A methionine, with its long and flexible sulfur-bearing side chain, stands out among the many valines at this site on a cell wall-binding protein from Gammaproteobacteria.

The target sequence, which may be one domain of the protein: MKTYAFATLIASIFLLSGCTGEPSEQDIYTAMNKVVEQTNAIVKSIAGKDVPKDALRELKSVKKHDCVKVSDKSYKCNVTAIVDNEKRTAAVTLVKTDDGWQVVDK

The starting binder, an antibody Fv: VH: QVQLQQSGPRLVRPSQTLSLTCAISGDSISSSQSAWNWIRQSPSRGLEWLGYTYYFLFWENDYAVSVKSRITVNPDTSRNQFTLQLNSVTPEDTALYYCARWDVASGVYYWGQGTLVTVSS VL: QSALTQPASVSGSPGQSITISCTGTSSDVEYLLTVSWYQQHPDKAPKVLLYYVSHRPSGVSSRFSGSKSGNTASLTISGLQAEDQADYHCSSLDKNFRTVFGGGTKLTVL

The predicted pose of the binder on its target:
């Protein structure tokens, strides 16, 4: 009796830990910040070194809420982000690539 | 290659809303590499940038100060198209209206075919 | 009033070189950001000739060249040809990263 209950609980815990394939909060931040950095690099390339600070975009923070699997390497995640000092809650879709997680368009 | 196809009425009465649509093929409206713009052209004002919609982590809009109180540019992701609404038009809004893709990497506009809109009684 | 000033018209004979200027006239365009040039034939949409001041897209003739000095950008067309007869528009970003266009220049090939 006790052995079967313990084994069932261990199997349940192991199955829950097997969901490590989704992006972490840091993975989401890193992927979203790649888009910010690419855009800022283009602005700096155009405007040179004297670009006004407020012309640059800033991702201050990301809070991960939940993710759902979309495909083998893709997750749709609800996040709250602070972008340009404004708080926004939305879904972002991420794809795992050889170069890490990337934000894909919707 | 990305193509833009415009549609909408060519005659609008004063005080009404001008509505135009731009359909996109060969690219996604949600691409962070493209901003989706409306630009108009008239003999008296030349080329005049009106505004855009742009997906950068979230949907963003910006509009020319001259029309900011009357303009809306909306994406339609299900149809891969975007729209212009310009409220309370007057004869001074008579122009050739273009939709245009702004390529983030190059800072270049790629233009639709244009729609001549006349605002008159 | 346009924040970018172009001459209203220029003319030249086949084989000559001509230059069209684009000058920032306000503090909003004191430093020209991402200058582009567009060619527009009658009843056609504008088509890019140059971006980033002097870069030519694939398919644009090396007869078209661009430069910038201070608040003035220049488009030079060498070896002028009949098909170069068109309107030419410059563009830049203002300090708020909104697009501004020049008033346009009508090029006549004599």
């Amino acid at each position: 009796m006790k052995t079967y209950a313990f084994a069932t609980l261990i199997a349940s815990i192991f199955l829950l830990s097997g969901c490590t394939g989704e992006p972490s909060e840091q993975d989401i931040y890193t992927a979203m910040n790649k888009v910010v950095e690419q855009t800022n690099a283009i602005v700096k390339s155009i405007a040179g070194k004297d670009v006004p600070k407020d012309a640059l975009r800033e991702l201050k923070s990301v809070k991960k809420h939940d993710c759902v699997k979309v495909s083998d390497k893709s997750y749709k995640c609800n996040v709250t982000a602070i972008v340009d000092n404004e708080k926004r809650t939305a879904a972002v879709t991420l794809v795992k690539t050889d170069d890490g997680w990337q934000v894909v368009d919707k | 290659q990305v193509q833009l196809q415009q549609s909408g009425p060519r005659l609008v009465r004063p005080s009404q809303t001008l509505s135009l649509t731009c359909a996109i093929s060969g690219d996604s409206i949600s691409s962070s590499q493209s901003a989706w713009n409306w630009i108009r052209q008239s003999p008296s004002r030349g080329l005049e940038w009106l505004g855009y919609t742009y997906y950068f982590l979230f949907w963003e809009n910006d509009y020319a100060v001259s029309v900011k109180s009357r303009i809306t540019v909306n994406p339609d992701t299900s149809r891969n198209q975007f729209t212009l609404q310009l409220n309370s038009v007057t004869p001074e809004d008579t122009a050739l209206y273009y939709c245009a893709r702004w390529d983030v990497a190059s800072g270049v506009y790629y233009w639709g075919q244009g729609t001549l809109v006349t605002v008159s009684s | 009033q346009s924040a970018l000033t172009q001459p209203a018209s220029v003319s030249g004979s086949p084989g000559q070189s001509i230059t069209i200027s684009c000058t920032g006239t306000s503090s909003d365009v004191e430093y020209l950001l991402t200058v582009s040039w567009y060619q527009q034939h009658p009843d056609k949409a504008p088509k890019v000739l140059l971006y980033y001041v002097s870069h030519r897209p694939s398919g644009v003739s090396s007869r078209f060249s661009g430069s910038k000095s201070g608040n003035t950008a220049s488009l030079t067309i060498s070896g002028l040809q009949a098909e170069d007869q068109a309107d030419y528009h410059c563009s830049s970003l203002d300090k708020n990263f909104r697009t501004v266009f020049g008033g346009g220049t009508k090029l006549t090939v004599l």

All structures and effects described here are computed predictions, and real binding may differ. Binder residues carry H: or L: for the heavy or light chain, and target residues have no prefix. Numbering is sequential along each chain. Each variant is built on, and compared with, the best design so far, called the incumbent.

H:F56T, in CDR-H2, is expected to reduce affinity. Neither the start nor this variant is placed reliably on the target, so contacts cannot explain the result. Chemically, a broad aromatic ring gives way to a small polar group.

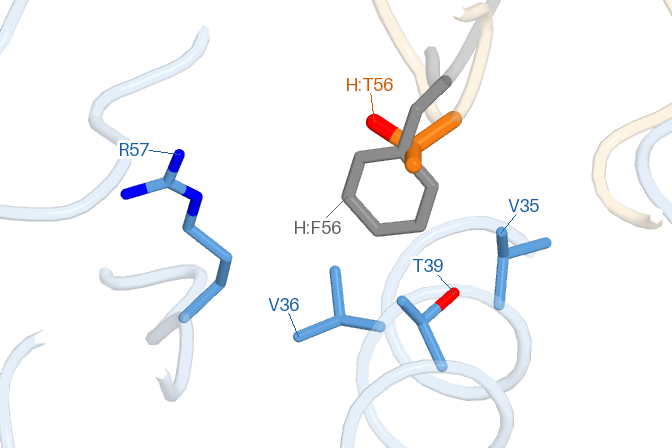
H:F56T, with the old side chain in gray, the new one in orange, and target residues Val35, Val36, Thr39 and Arg57 in blue. In every panel, a dashed line is a polar contact in that particular model; the text follows the consensus of the predictions, so the two can differ.

With H:L57D, next in the loop, predicted affinity decreases. The pose is still uncertain, but aspartate is costly to remove from water and may be a poor stand-in for a hydrophobic leucine.

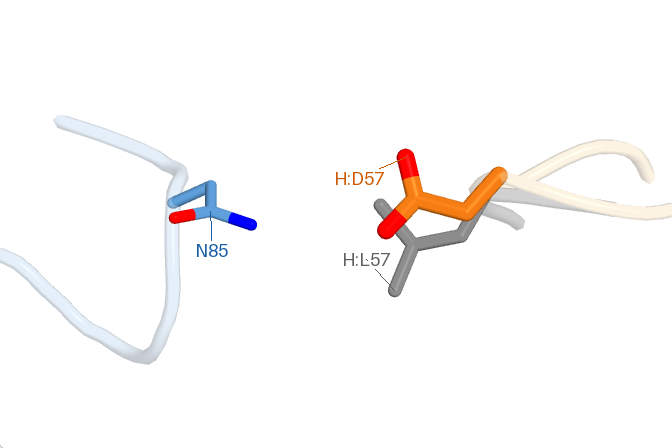
H:L57D near Asn85, with the old binder laid onto the new pose.

H:F58D is also expected to hurt. There are no dependable contacts to compare, and either the lost ring or the added charge could be responsible.

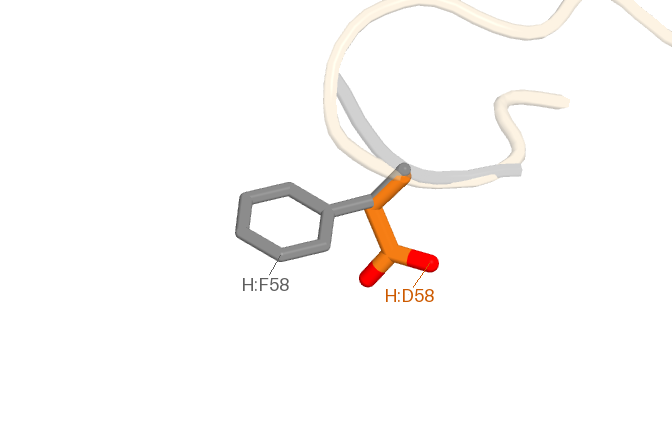
H:F58D, with the old binder overlaid on the new pose and no target residue near enough to draw.

Predicted binding is reduced by H:F58Y as well. Tyrosine adds only a hydroxyl. Although the docking remains unresolved, the two substitutions together suggest that this position prefers a wholly nonpolar side chain.

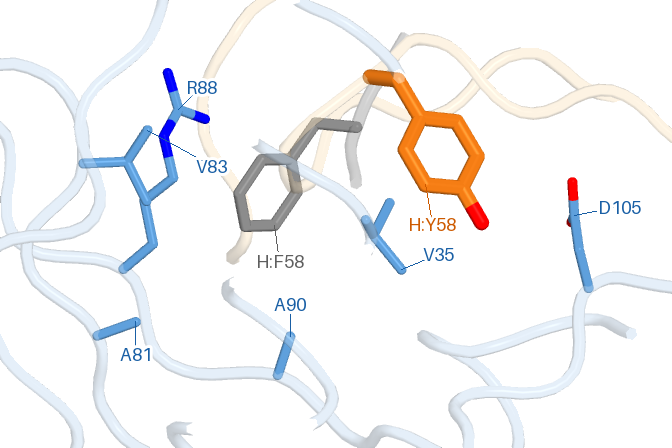
H:F58Y with Val35, Ala81, Val83, Arg88, Ala90 and Asp105.

H:E60P lowers predicted affinity, again without a trustworthy pose. Proline removes a negative charge and restricts the backbone, and either change might disturb CDR-H2.

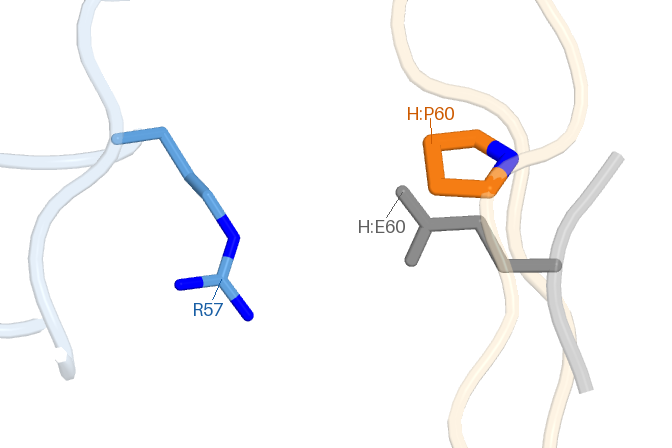
H:E60P beside Arg57.

In CDR-H1, H:S30E is expected to reduce affinity. A small hydroxyl-bearing residue becomes a longer, charged one, but the placement is too uncertain to show why that matters.

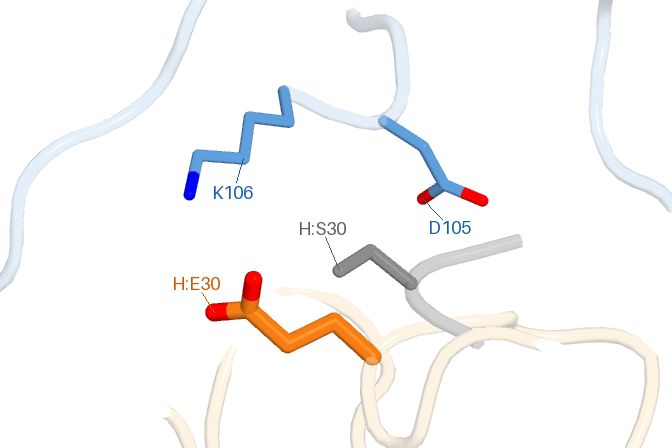
H:S30E with Asp105 and Lys106.

H:F56I is expected to hurt, so the start remains the incumbent. No reliable pose emerges. Since isoleucine is hydrophobic and still falls short, as threonine does, the size or flatness of the ring probably counts here.

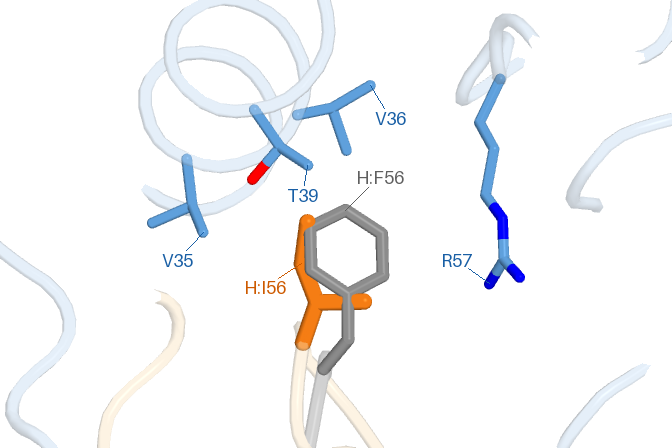
H:F56I with Val35, Val36, Thr39 and Arg57.

L:F97R, in CDR-L3, is expected to enhance affinity and becomes the incumbent. The complex now has a defined pose, in which the arginine forms a salt bridge with Asp84 and a hydrogen bond to the backbone of Asp54. Phenylalanine's side chain can do neither. These gains appear to outweigh the nearby positive charge of Arg57.

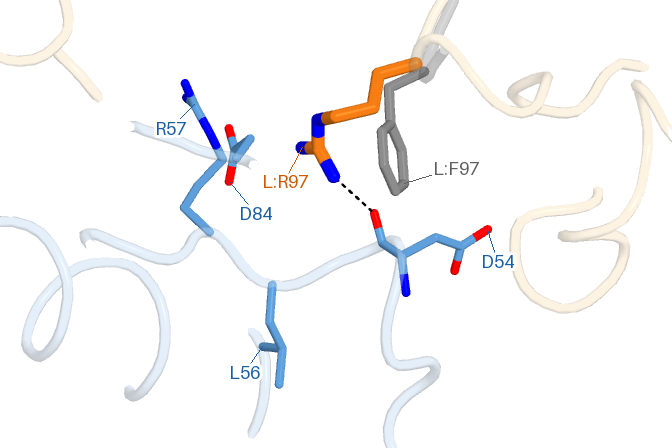
L:F97R with Asp54, Leu56, Arg57 and Asp84, the old binder laid onto the new pose.

With L:Y31R, in CDR-L1, predicted binding is essentially unchanged. The tyrosine rests against Asp54, whereas arginine only grazes Pro52 and Asp54. Placing a positive charge near an aspartate does not guarantee a salt bridge, and the tyrosine stays.

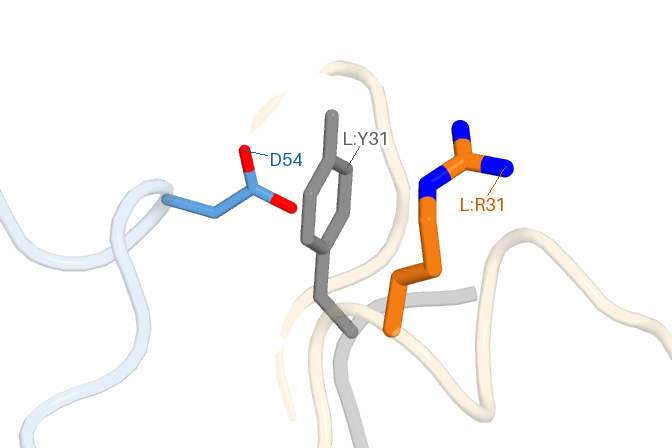
L:Y31R beside Asp54.

L:L33Y leaves predicted affinity about the same and is not kept. Leucine contacts Pro52, and tyrosine reaches Asp50 as well. The extra contact with this target loop seems to bring no net benefit.

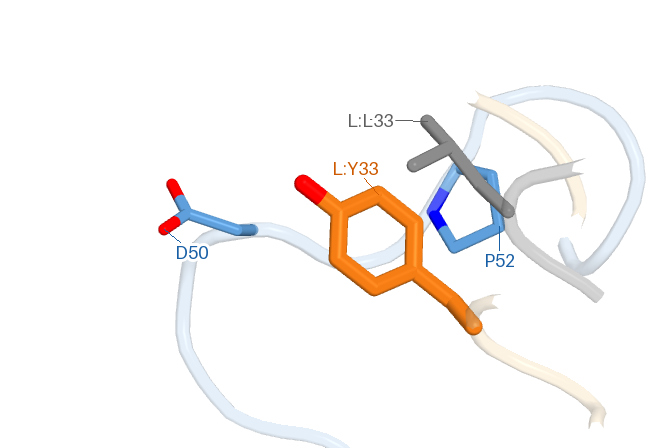
L:L33Y with Asp50 and Pro52.

H:S32Y is expected neither to help nor to hurt. Serine only brushes Thr39, while tyrosine lies against Val35 on the same helix. Elsewhere, H:Ser30 gains contact with Asp105 and H:Tyr55 loses contact with Lys106. The changes may offset one another, and the incumbent stands.

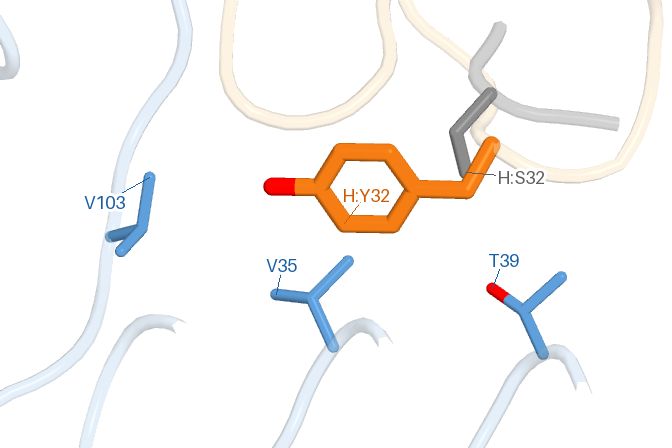
H:S32Y with Val35, Thr39 and Val103.

Predicted affinity decreases sharply with H:L57G. The leucine nestles against Met32 and Val35, and with glycine the binder no longer docks convincingly. Glycine removes that nonpolar surface and may loosen the loop. Taken with the aspartate variant, this suggests that H:Leu57 is a hydrophobic anchor.

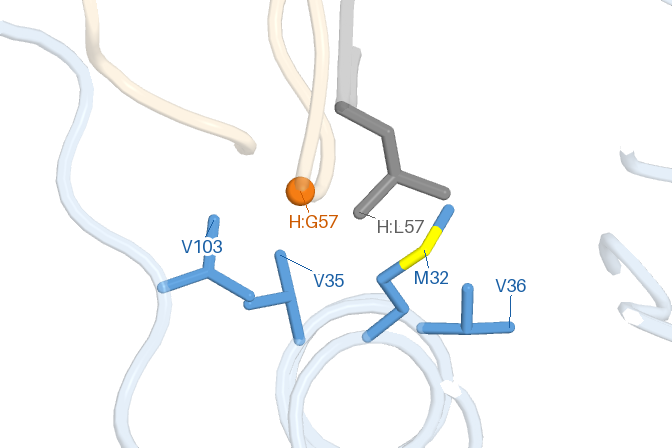
H:L57G with Met32, Val35, Val36 and Val103.

H:Y55F improves predicted binding and is carried forward. Tyrosine lies against Asp105 and Lys106, whereas phenylalanine contacts Val103, Val104 and Asp105. Losing the hydroxyl plausibly lets the ring settle on the valines. Hydrogen bonds also appear from H:Ser30 to Asp105 and between the H:Trp59 backbone and Arg88. In exchange, H:Glu60 loses contact with Arg88, and L:Arg97 loses its salt bridge with Asp84.

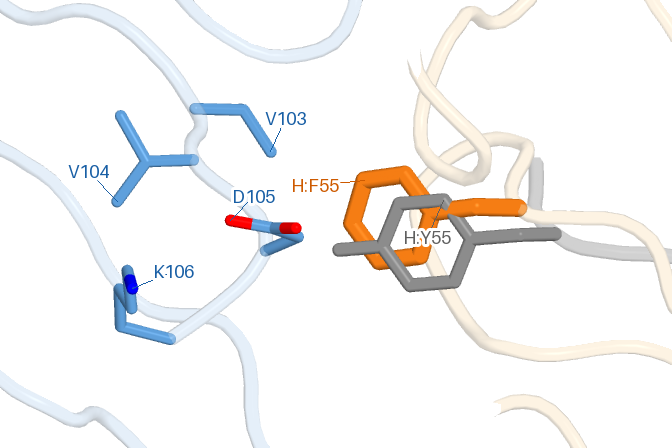
H:Y55F with Val103, Val104, Asp105 and Lys106.

Made together, L:E30V and L:L33F are expected to help, and both join the incumbent. Neither L:Glu30 nor L:Val30 keeps a lasting contact with the target. L:Phe33 extends the leucine's contact with Pro52 to Val51 and Ala55, nonpolar partners that may suit a ring better than the Asp50 reached by tyrosine. L:Tyr31 gains contact with Ala55 and a hydrogen bond to the Asp54 backbone, and L:Arg97 bonds to the Ala55 backbone, while H:Ala105 loses touch with Ile42. Neither substitution is tested alone, so the credit belongs to the pair.

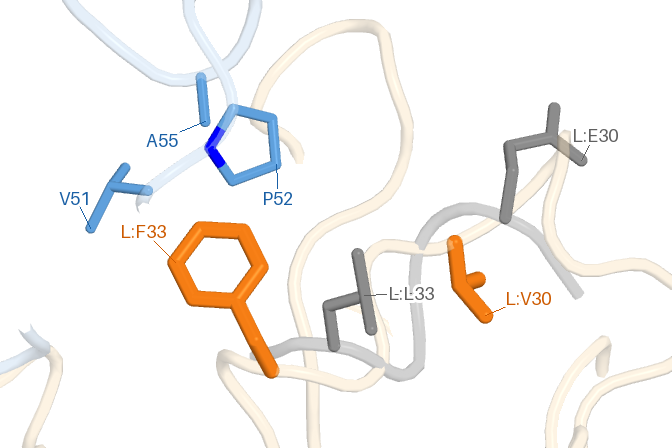
L:L33F and L:E30V, with Val51, Pro52 and Ala55.

With H:Y109D, in CDR-H3, predicted affinity increases greatly, making this variant the incumbent. Neither the old nor the new residue holds a steady contact with the target. Elsewhere, H:Val104 gains packing against Ile42 and H:Phe55 renews its contact with Val103, while L:Arg97 loses its bond to the Asp54 backbone. These shifts do not readily explain so large an effect, which may arise indirectly through the shape of CDR-H3.

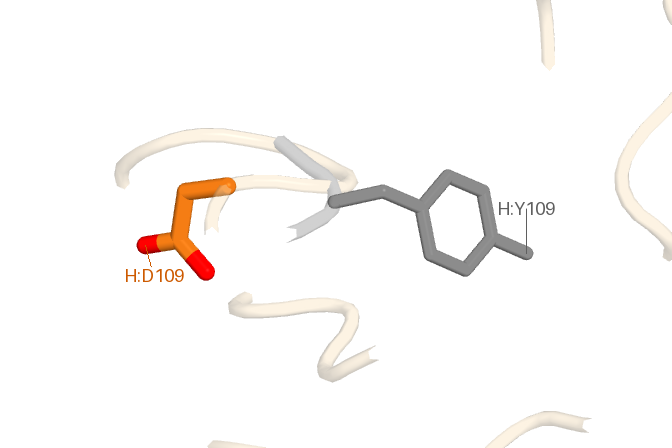
H:Y109D, with the old binder overlaid on the new pose and no target residue near enough to draw.

H:F56W leaves predicted binding about unchanged and is not adopted. Tryptophan keeps the ring's contacts with Val35, Val36, Thr39 and Arg57, reaches Val83, and hydrogen-bonds to Thr39. However, H:Phe58 loses contact with Ala81, L:Arg97 loses a bond to the Leu56 backbone, and H:Glu60 switches its salt bridge from Arg57 to Arg88. The larger ring seems to fit at some cost to the surrounding interface.

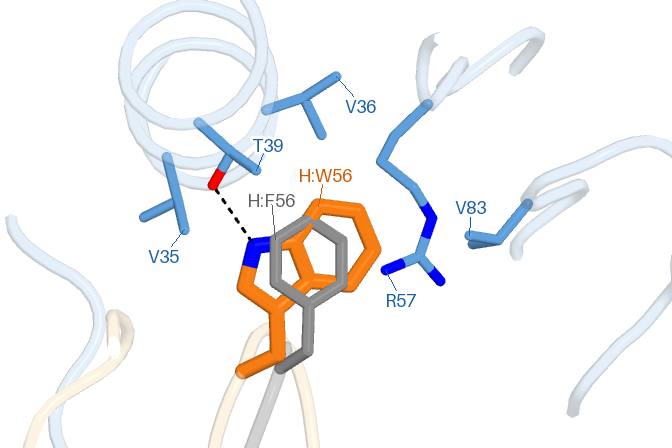
H:F56W with Val35, Val36, Thr39, Arg57 and Val83.

The best design overall combines H:Y55F, H:Y109D, L:E30V, L:L33F and L:F97R. Its interface is modelled with confidence, and its predicted binding is greatly improved over the start.

Its sequence: VH: QVQLQQSGPRLVRPSQTLSLTCAISGDSISSSQSAWNWIRQSPSRGLEWLGYTYFFLFWENDYAVSVKSRITVNPDTSRNQFTLQLNSVTPEDTALYYCARWDVASGVDYWGQGTLVTVSS VL: QSALTQPASVSGSPGQSITISCTGTSSDVVYLFTVSWYQQHPDKAPKVLLYYVSHRPSGVSSRFSGSKSGNTASLTISGLQAEDQADYHCSSLDKNRRTVFGGGTKLTVL

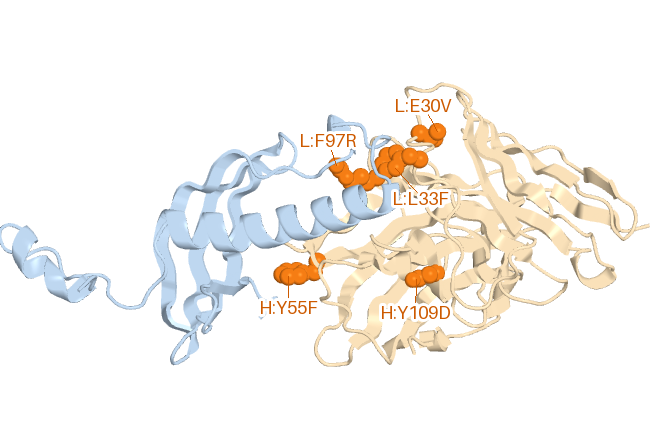
The whole final complex, with the target in pale blue, the binder in pale orange, and side chains that differ from the start as orange spheres.

The predictions favor a binder built around a hydrophobic CDR-H2. H:Phe56 covers Val35, Val36 and Thr39, and its position appears to need an aromatic ring, with tryptophan tolerated. H:Leu57 supplies aliphatic bulk against Met32, Val35, Val36 and Val83. H:Phe58 spans Met32 and the strand residues Val79, Ala81, Ala90 and Val92, while H:Phe55 lies on Val103 and Val104. At both of these positions, phenylalanine is preferred to tyrosine. Further nonpolar contact comes from L:Phe33 on Val43, Ala47, Val51, Pro52 and Ala55, from H:Val104 on Ile42, and from L:Tyr52 and L:His55 on Ile46.

Around these patches, the modelled interface favors matched polar partners. L:Arg97 bonds to the backbone of Ala55 and Leu56 and, in the best design, again pairs with Asp84. L:Tyr31 and L:Lys95 engage Asp54, H:Glu60 pairs with Arg57, and the small H:Ser30 hydrogen-bonds to Asp105. Away from direct contact, H:Asp109 is strongly preferred to tyrosine.

The predictions argue against shrinking the hydrophobic CDR-H2 side chains or giving them a negative charge, replacing H:Glu60 with proline, and putting glutamate in place of H:Ser30 near Asp105. They also give little reason to enlarge a side chain merely so that it touches more of the target.